# Mutating a nanobody against a GIY-YIG domain-containing protein

The target is a GIY-YIG domain-containing protein from a viral metagenome: MWNVYLLEDLDHKRTYVGATLDIHRRLLQHNGIQAGGARATSGREWSRVCHVTGFPHQKSALQFEWKWKNLSKKEVGKTALGRRIQALIVLLNLEQSTSKATDYKEYVDNLQVVWEDSRNVVDV

The starting nanobody, numbered sequentially along its chain, is: EVQLVESGGGLVQAGGSLRLSCAASGSIDGFLRMGWYRQAPGKQRVVVASILSGGVTRYSNSVKGRFTISRDNAKNTVYLQMNSLKPEDTAVYYCWLQFPLEPDYWGQGTQVTVSS

Co-folded model of the target and the binder:
Amino acid sequence: MWNVYLLEDLDHKRTYVGATLDIHRRLLQHNGIQAGGARATSGREWSRVCHVTGFPHQKSALQFEWKWKNLSKKEVGKTALGRRIQALIVLLNLEQSTSKATDYKEYVDNLQVVWEDSRNVVDV
Amino acid sequence: EVQLVESGGGLVQAGGSLRLSCAASGSIDGFLRMGWYRQAPGKQRVVVASILSGGVTRYSNSVKGRFTISRDNAKNTVYLQMNSLKPEDTAVYYCWLQFPLEPDYWGQGTQVTVSS
């Protein structure tokens, strides 16, 4: 099952959006605990803010990931996390991720956003 | 610190209608989604309908065309109009509210029973 996820570093200065079949293993990779991380996340410690699930296939998850990144660039909020969250709100209110993507109302399952408990501990 | 209060459940014959209400106490500024889940006996709790903060509505396939979700912004109240009810719609219906960066909020549930 494909997930699109949002990371924030421990300094609350950087964010990262990705897609994966295994959000737990992917976080270990981003944190350098396992091989296969990303250049953009190298050298920092990351926590997962949320993940989105309910995608019918890989293509729909990758289109959602792309659109989230694209909308984030257009946000003018002061924090990296704030821009990502505002972009996610906009994205979920669209009919579809991209002009050629499957309409969200055609999904068998509704998209689900899961907010991670570790964010509450870190933010407090 | 939002409380959700459901009302409008009950017993109805197949083909009938019910309207569920859910009022949120306190501010819901910044919410992401609000709506309804249901849980039939022995089944998982599943989404029925939701309305996003931008006004977009979503429905499960099993209720499309029969149920309508709507919101009264002035009262922080969400409604579920349930038409053409079927025995398989029998469940406890839960109001549900989601904010970014927080655990979801749930109501206590209201029973809907549809008799054949």

Every structure and every verdict on binding here comes from computed predictions, not measurements.

1. We begin with L52M in the binder's CDR2, where leucine rests against target residues L92 and N93. Predicted binding is far weaker, so leucine stays. The variant has no reliable pose to inspect, but a more flexible side chain may be too costly for this starting interface.

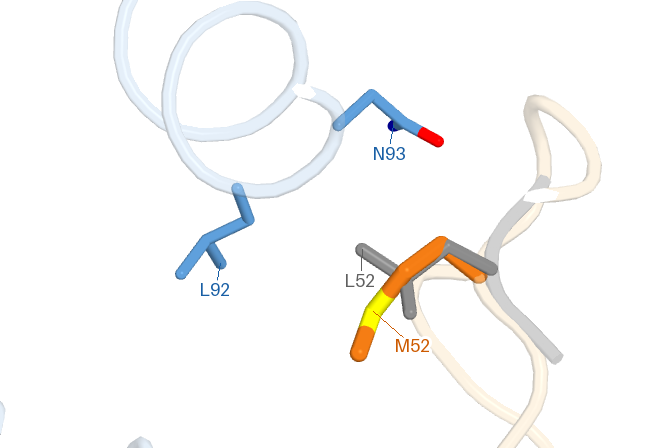
L52M is shown near target L92 and N93, with the old side chain gray, the new one orange and target residues blue. In every panel, a dashed line is a polar contact in that particular model; only those that persist from model to model count as bonds in the text.

2. L52I replaces the same leucine, beside target L92 and N93, with its isomer. This design scores far below the start and cannot be placed with confidence. Since size and hydrophobicity hardly change, branching closer to the backbone may be the problem.

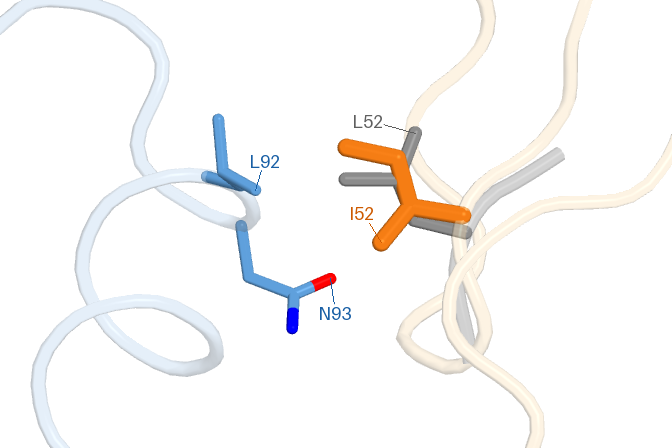
L52I is shown with target L92 and N93.

3. Next is R58D in CDR2. The arginine hydrogen-bonds to the target backbone at L92 and L94 and lies against Y104. The modelled interface deteriorates sharply, leaving no trustworthy pose. Aspartate is short and cannot donate hydrogen bonds to backbone carbonyls, so it probably cannot take over arginine's role.

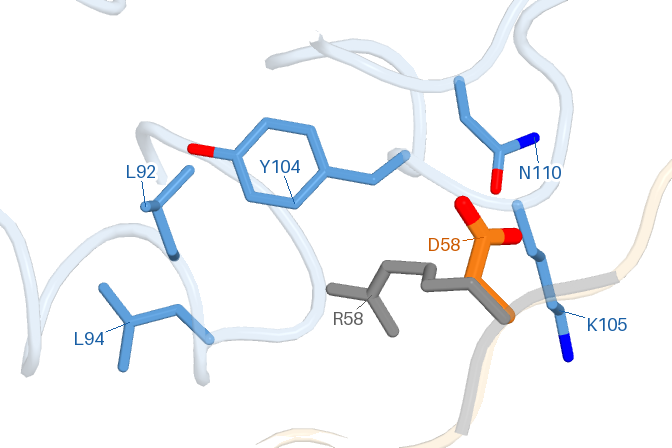
R58D is overlaid on the earlier pose, with target L92, L94 and Y104.

4. Y59W enlarges a CDR2 residue that only grazes target N110. The mutation is predicted to diminish binding greatly, and no dependable complex emerges. So faint a contact does not explain this, though the bulkier ring might disturb the binder's own structure.

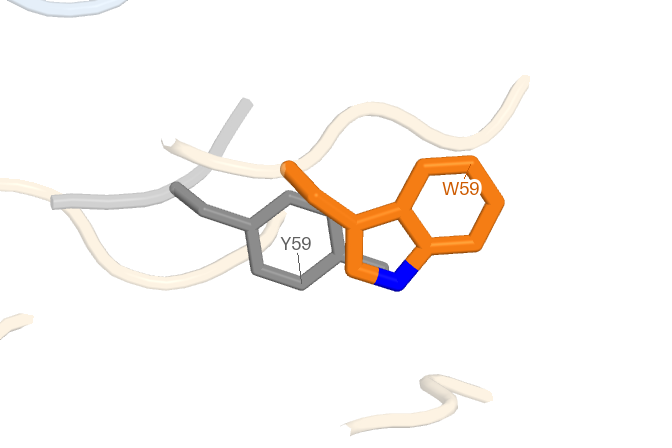
Y59W is shown with no target residue near enough to draw.

5. With L52F, an aromatic ring replaces the leucine facing target L92 and N93. The design scores below the start, which remains the best design so far. Its placement is uncertain, but a broad, rigid ring may fit poorly against this target helix.

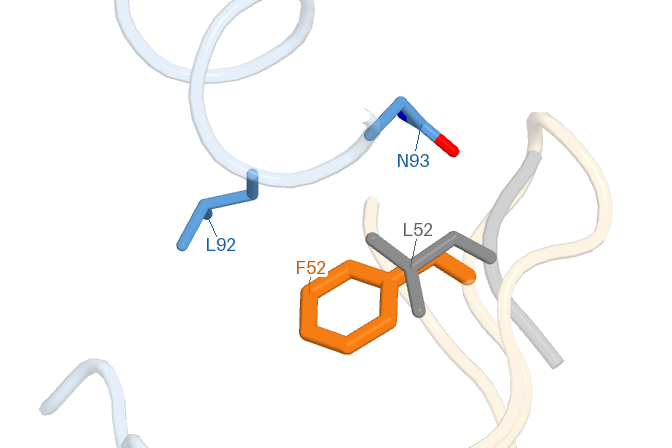
L52F is shown with target L92 and N93.

6. Now we turn to CDR1, where R33L removes an arginine that hydrogen-bonds to the backbone of target L111. Predicted binding is stronger, and we carry the mutation forward. Leucine makes no lasting target contact, and binder L32 loses its packing against target I89, so the contacts do not explain the gain. Perhaps a long, charged side chain is awkward here.

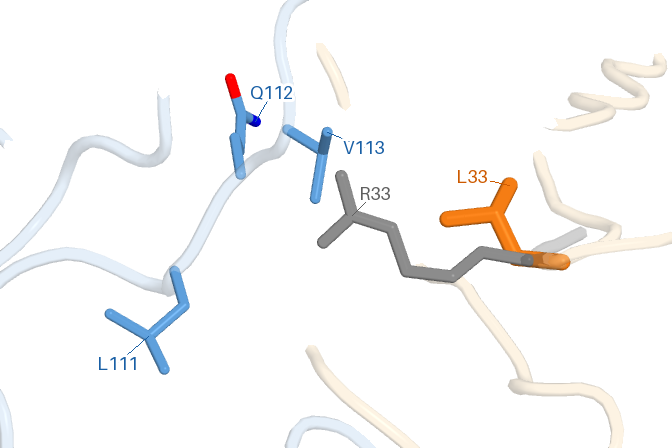
R33L is shown with target L111, Q112 and V113.

7. E102R reverses the charge of a CDR3 residue that has no consistent target partner. The design scores about level with the best design so far, and we keep glutamate. Arginine only brushes target W115 and N120, probably too lightly to matter.

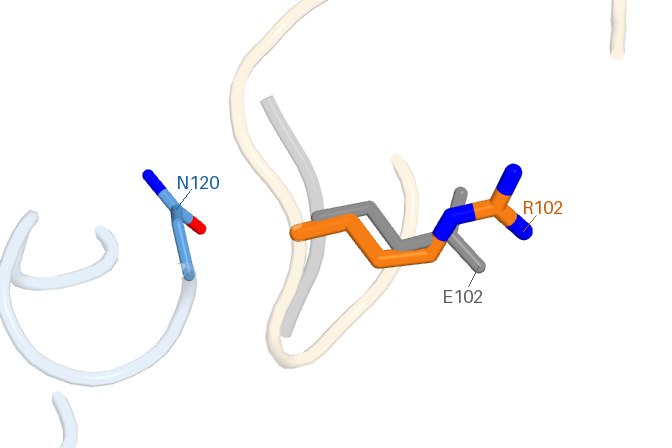
E102R is shown with target N120.

8. Y59H puts a smaller ring at a position whose backbone now hydrogen-bonds to target N110. Predicted binding is essentially unchanged, so tyrosine stays. Histidine makes only glancing contact with N110, suggesting that neither the tyrosine ring nor that bond is essential.

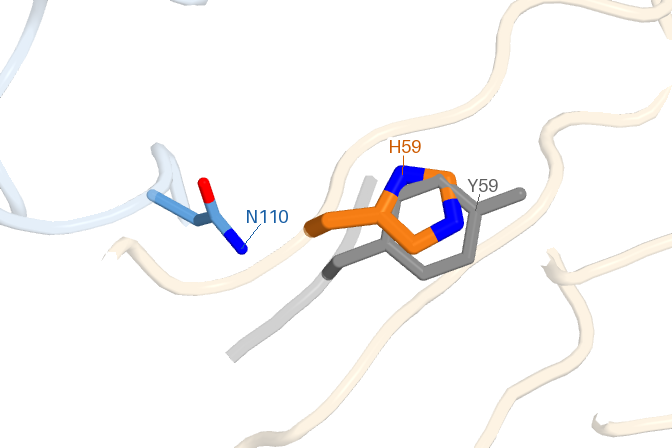
Y59H is shown with target N110.

9. In CDR3, Q98L swaps a glutamine lying against target W115 for a hydrophobic residue. The modelled interface deteriorates severely. There is no reliable pose to read, but the polar amide may be needed beside this target strand, where leucine can offer no side-chain hydrogen bond.

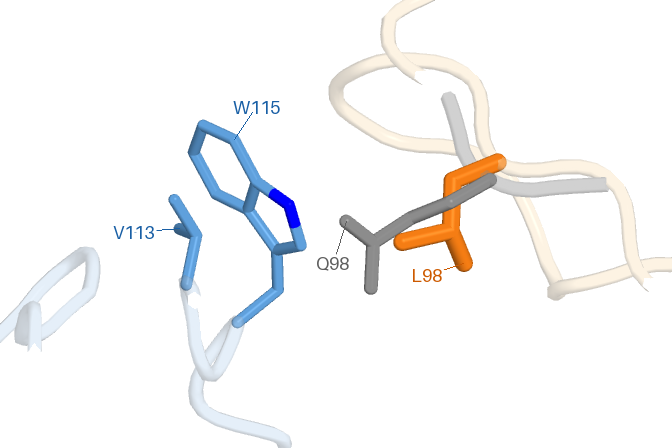
Q98L is overlaid on the earlier pose, with target V113 and W115.

10. L101N makes the opposite kind of exchange, at a CDR3 leucine nestled against target I85 and W115. Predicted binding is much weaker, and the binder's placement becomes uncertain. A short, polar side chain probably covers this hydrophobic patch poorly.

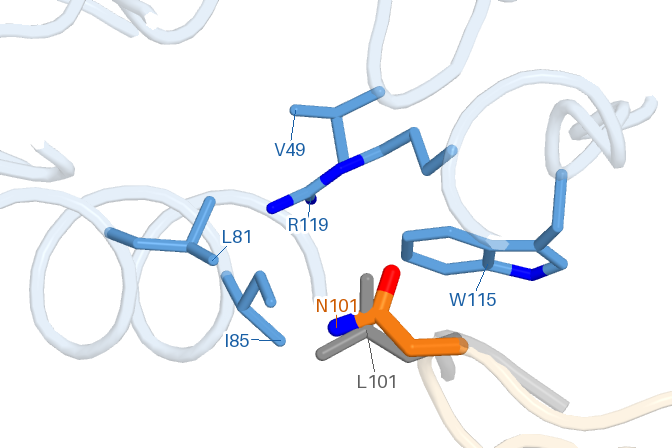
L101N is overlaid on the earlier pose, with target L81, I85 and W115.

11. Y59P puts proline in place of the CDR2 tyrosine whose backbone bonds to target N110. The modelled interface improves, and Y59P joins R33L. Proline itself scarcely reaches N110, but the backbone of binder R58 now bonds to it, and binder L32 regains target I89. Proline restricts the backbone, so it may help by positioning its neighbors.

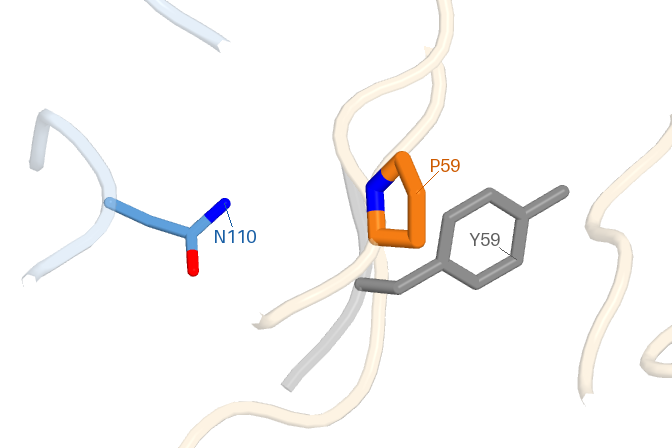
Y59P is shown with target N110.

12. V56Q brings a longer, polar side chain to a CDR2 position that sits against target N93. Predicted binding holds about steady, and valine stays. Glutamine keeps that contact, while binder N61 gains packing against target V108 and binder L52 loses it against N93. These shifts may cancel out.

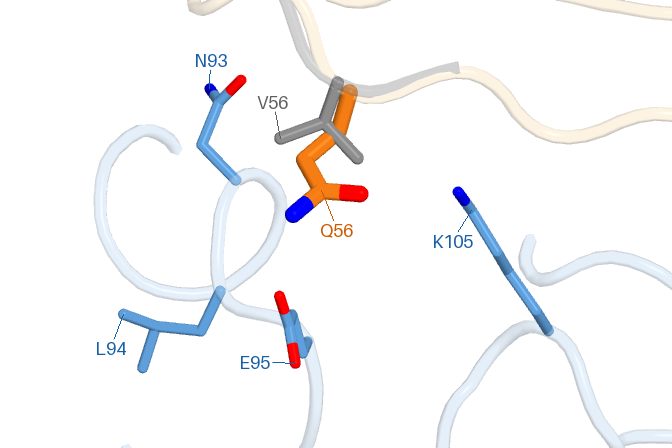
V56Q is shown with target N93, L94, E95 and K105.

13. Back in CDR3, L101Q replaces a leucine that now touches target L81, I85 and W115. This scores below the best design so far. Glutamine retains I85 and W115 and bonds through its backbone to target N120, but loses L81. As with asparagine, a polar amide seems a poor substitute for leucine on this greasy surface.

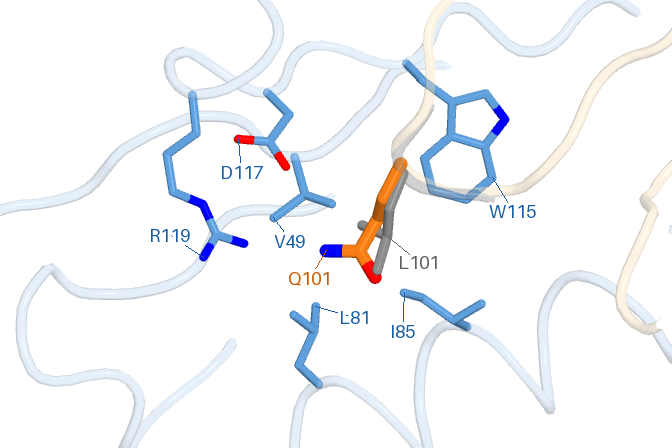
L101Q is shown with target L81, I85 and W115.

14. We return to L52M, now alongside R33L and Y59P, with the leucine still against target L92 and N93. This time the mutation is predicted to boost binding, and we keep it. Methionine touches the same two residues, so its partners do not explain the reversal from design 1. The other mutations may seat the binder so that a flexible chain fits better.

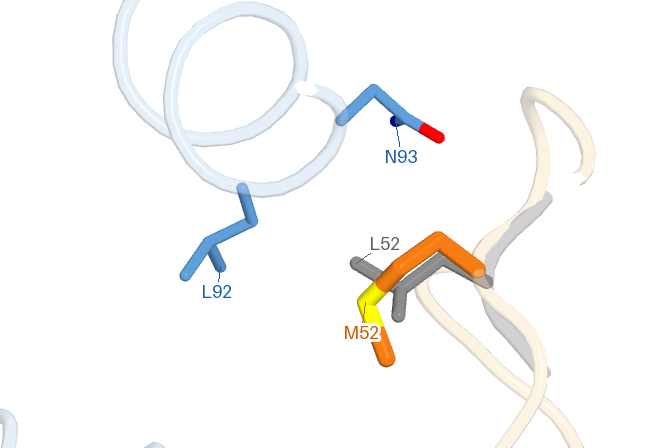
L52M is shown in the later background, with target L92 and N93.

15. L33Q changes the CDR1 leucine introduced earlier, which has no stable target contact. The result scores above the best design so far and takes its place. Glutamine only skims target V113, too little to account for the gain. A neutral, polar residue may suit this spot better than either leucine or arginine.

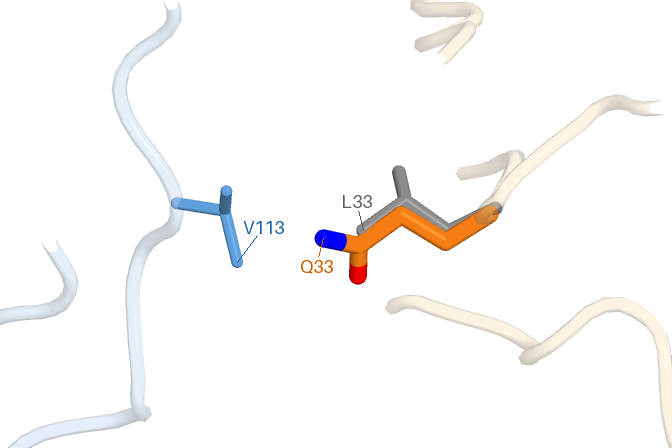
L33Q is shown with target V113.

16. G54S adds a side chain to the CDR2 glycine whose backbone hydrogen-bonds to target N93. Predicted binding is weaker, so glycine stays. Serine bonds to N93 too, and binder V47 gains contact with target Q112. However, binder L32 loses target I89 and V113, and binder V56 loses N93, suggesting that making room for serine shifts the wider interface.

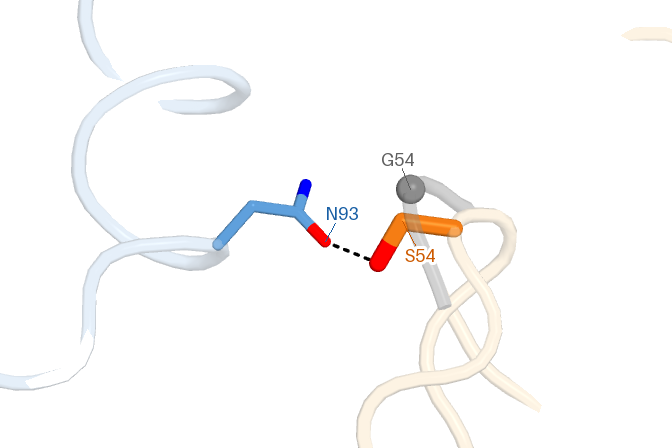
G54S is shown with target N93.

17. E102R comes up again, with the CDR3 glutamate now lightly touching target W115. The modelled interface is about as good as before, and the mutation is not kept. Arginine touches W115 just as lightly, while binder T57 loses its backbone bond to target K105. Charge here again appears to matter little.

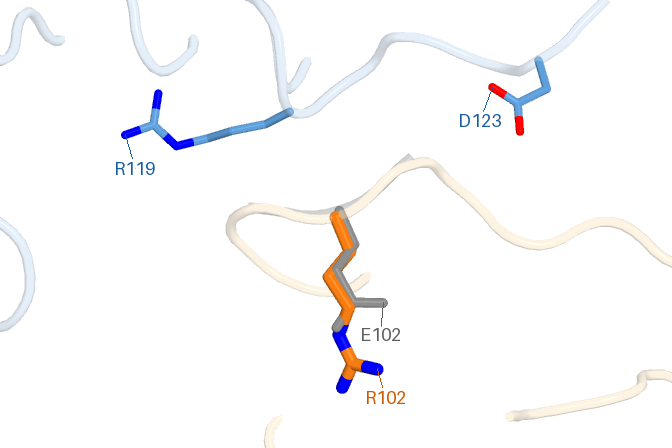
E102R is shown with target R119 and D123.

The best design overall carries R33Q, L52M and Y59P, and scores far above the start with a confidently predicted interface: EVQLVESGGGLVQAGGSLRLSCAASGSIDGFLQMGWYRQAPGKQRVVVASIMSGGVTRPSNSVKGRFTISRDNAKNTVYLQMNSLKPEDTAVYYCWLQFPLEPDYWGQGTQVTVSS

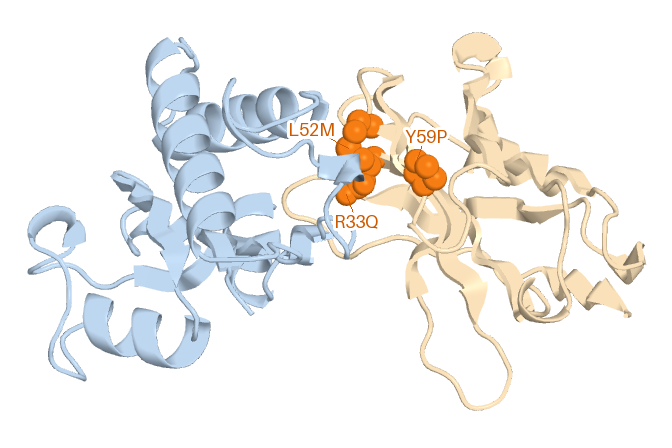
The final complex is shown with the target pale blue, the binder pale orange and side chains that differ from the start as orange spheres.

So what does this target want from a binder? The predictions favor hydrophobic cover in two places. Binder P100 and L101 lie against target I85 and W115, with L101 also reaching L81. Binder L32 covers target I89, L92 and V113, while binder M52 meets L92 and N93. Methionine is favored there only after positions 33 and 59 have changed.

The predictions also favor side chains that hydrogen-bond to the target's backbone, notably binder R58 to L92 and L94, and binder Q98 to V113. Framework residues Y37, N61 and K64 add bonds to target Q112, V108 and K105 respectively, though no mutation tests them. Around these contacts, the models prefer glycine at binder position 54, proline at 59 and neutral glutamine at 33, and are indifferent to the mutations tried at 56 and 102.

In the backgrounds tried, they disfavor a polar amide at binder position 101, leucine at 98, aspartate at 58, serine at 54, tryptophan at 59, and isoleucine or phenylalanine at 52.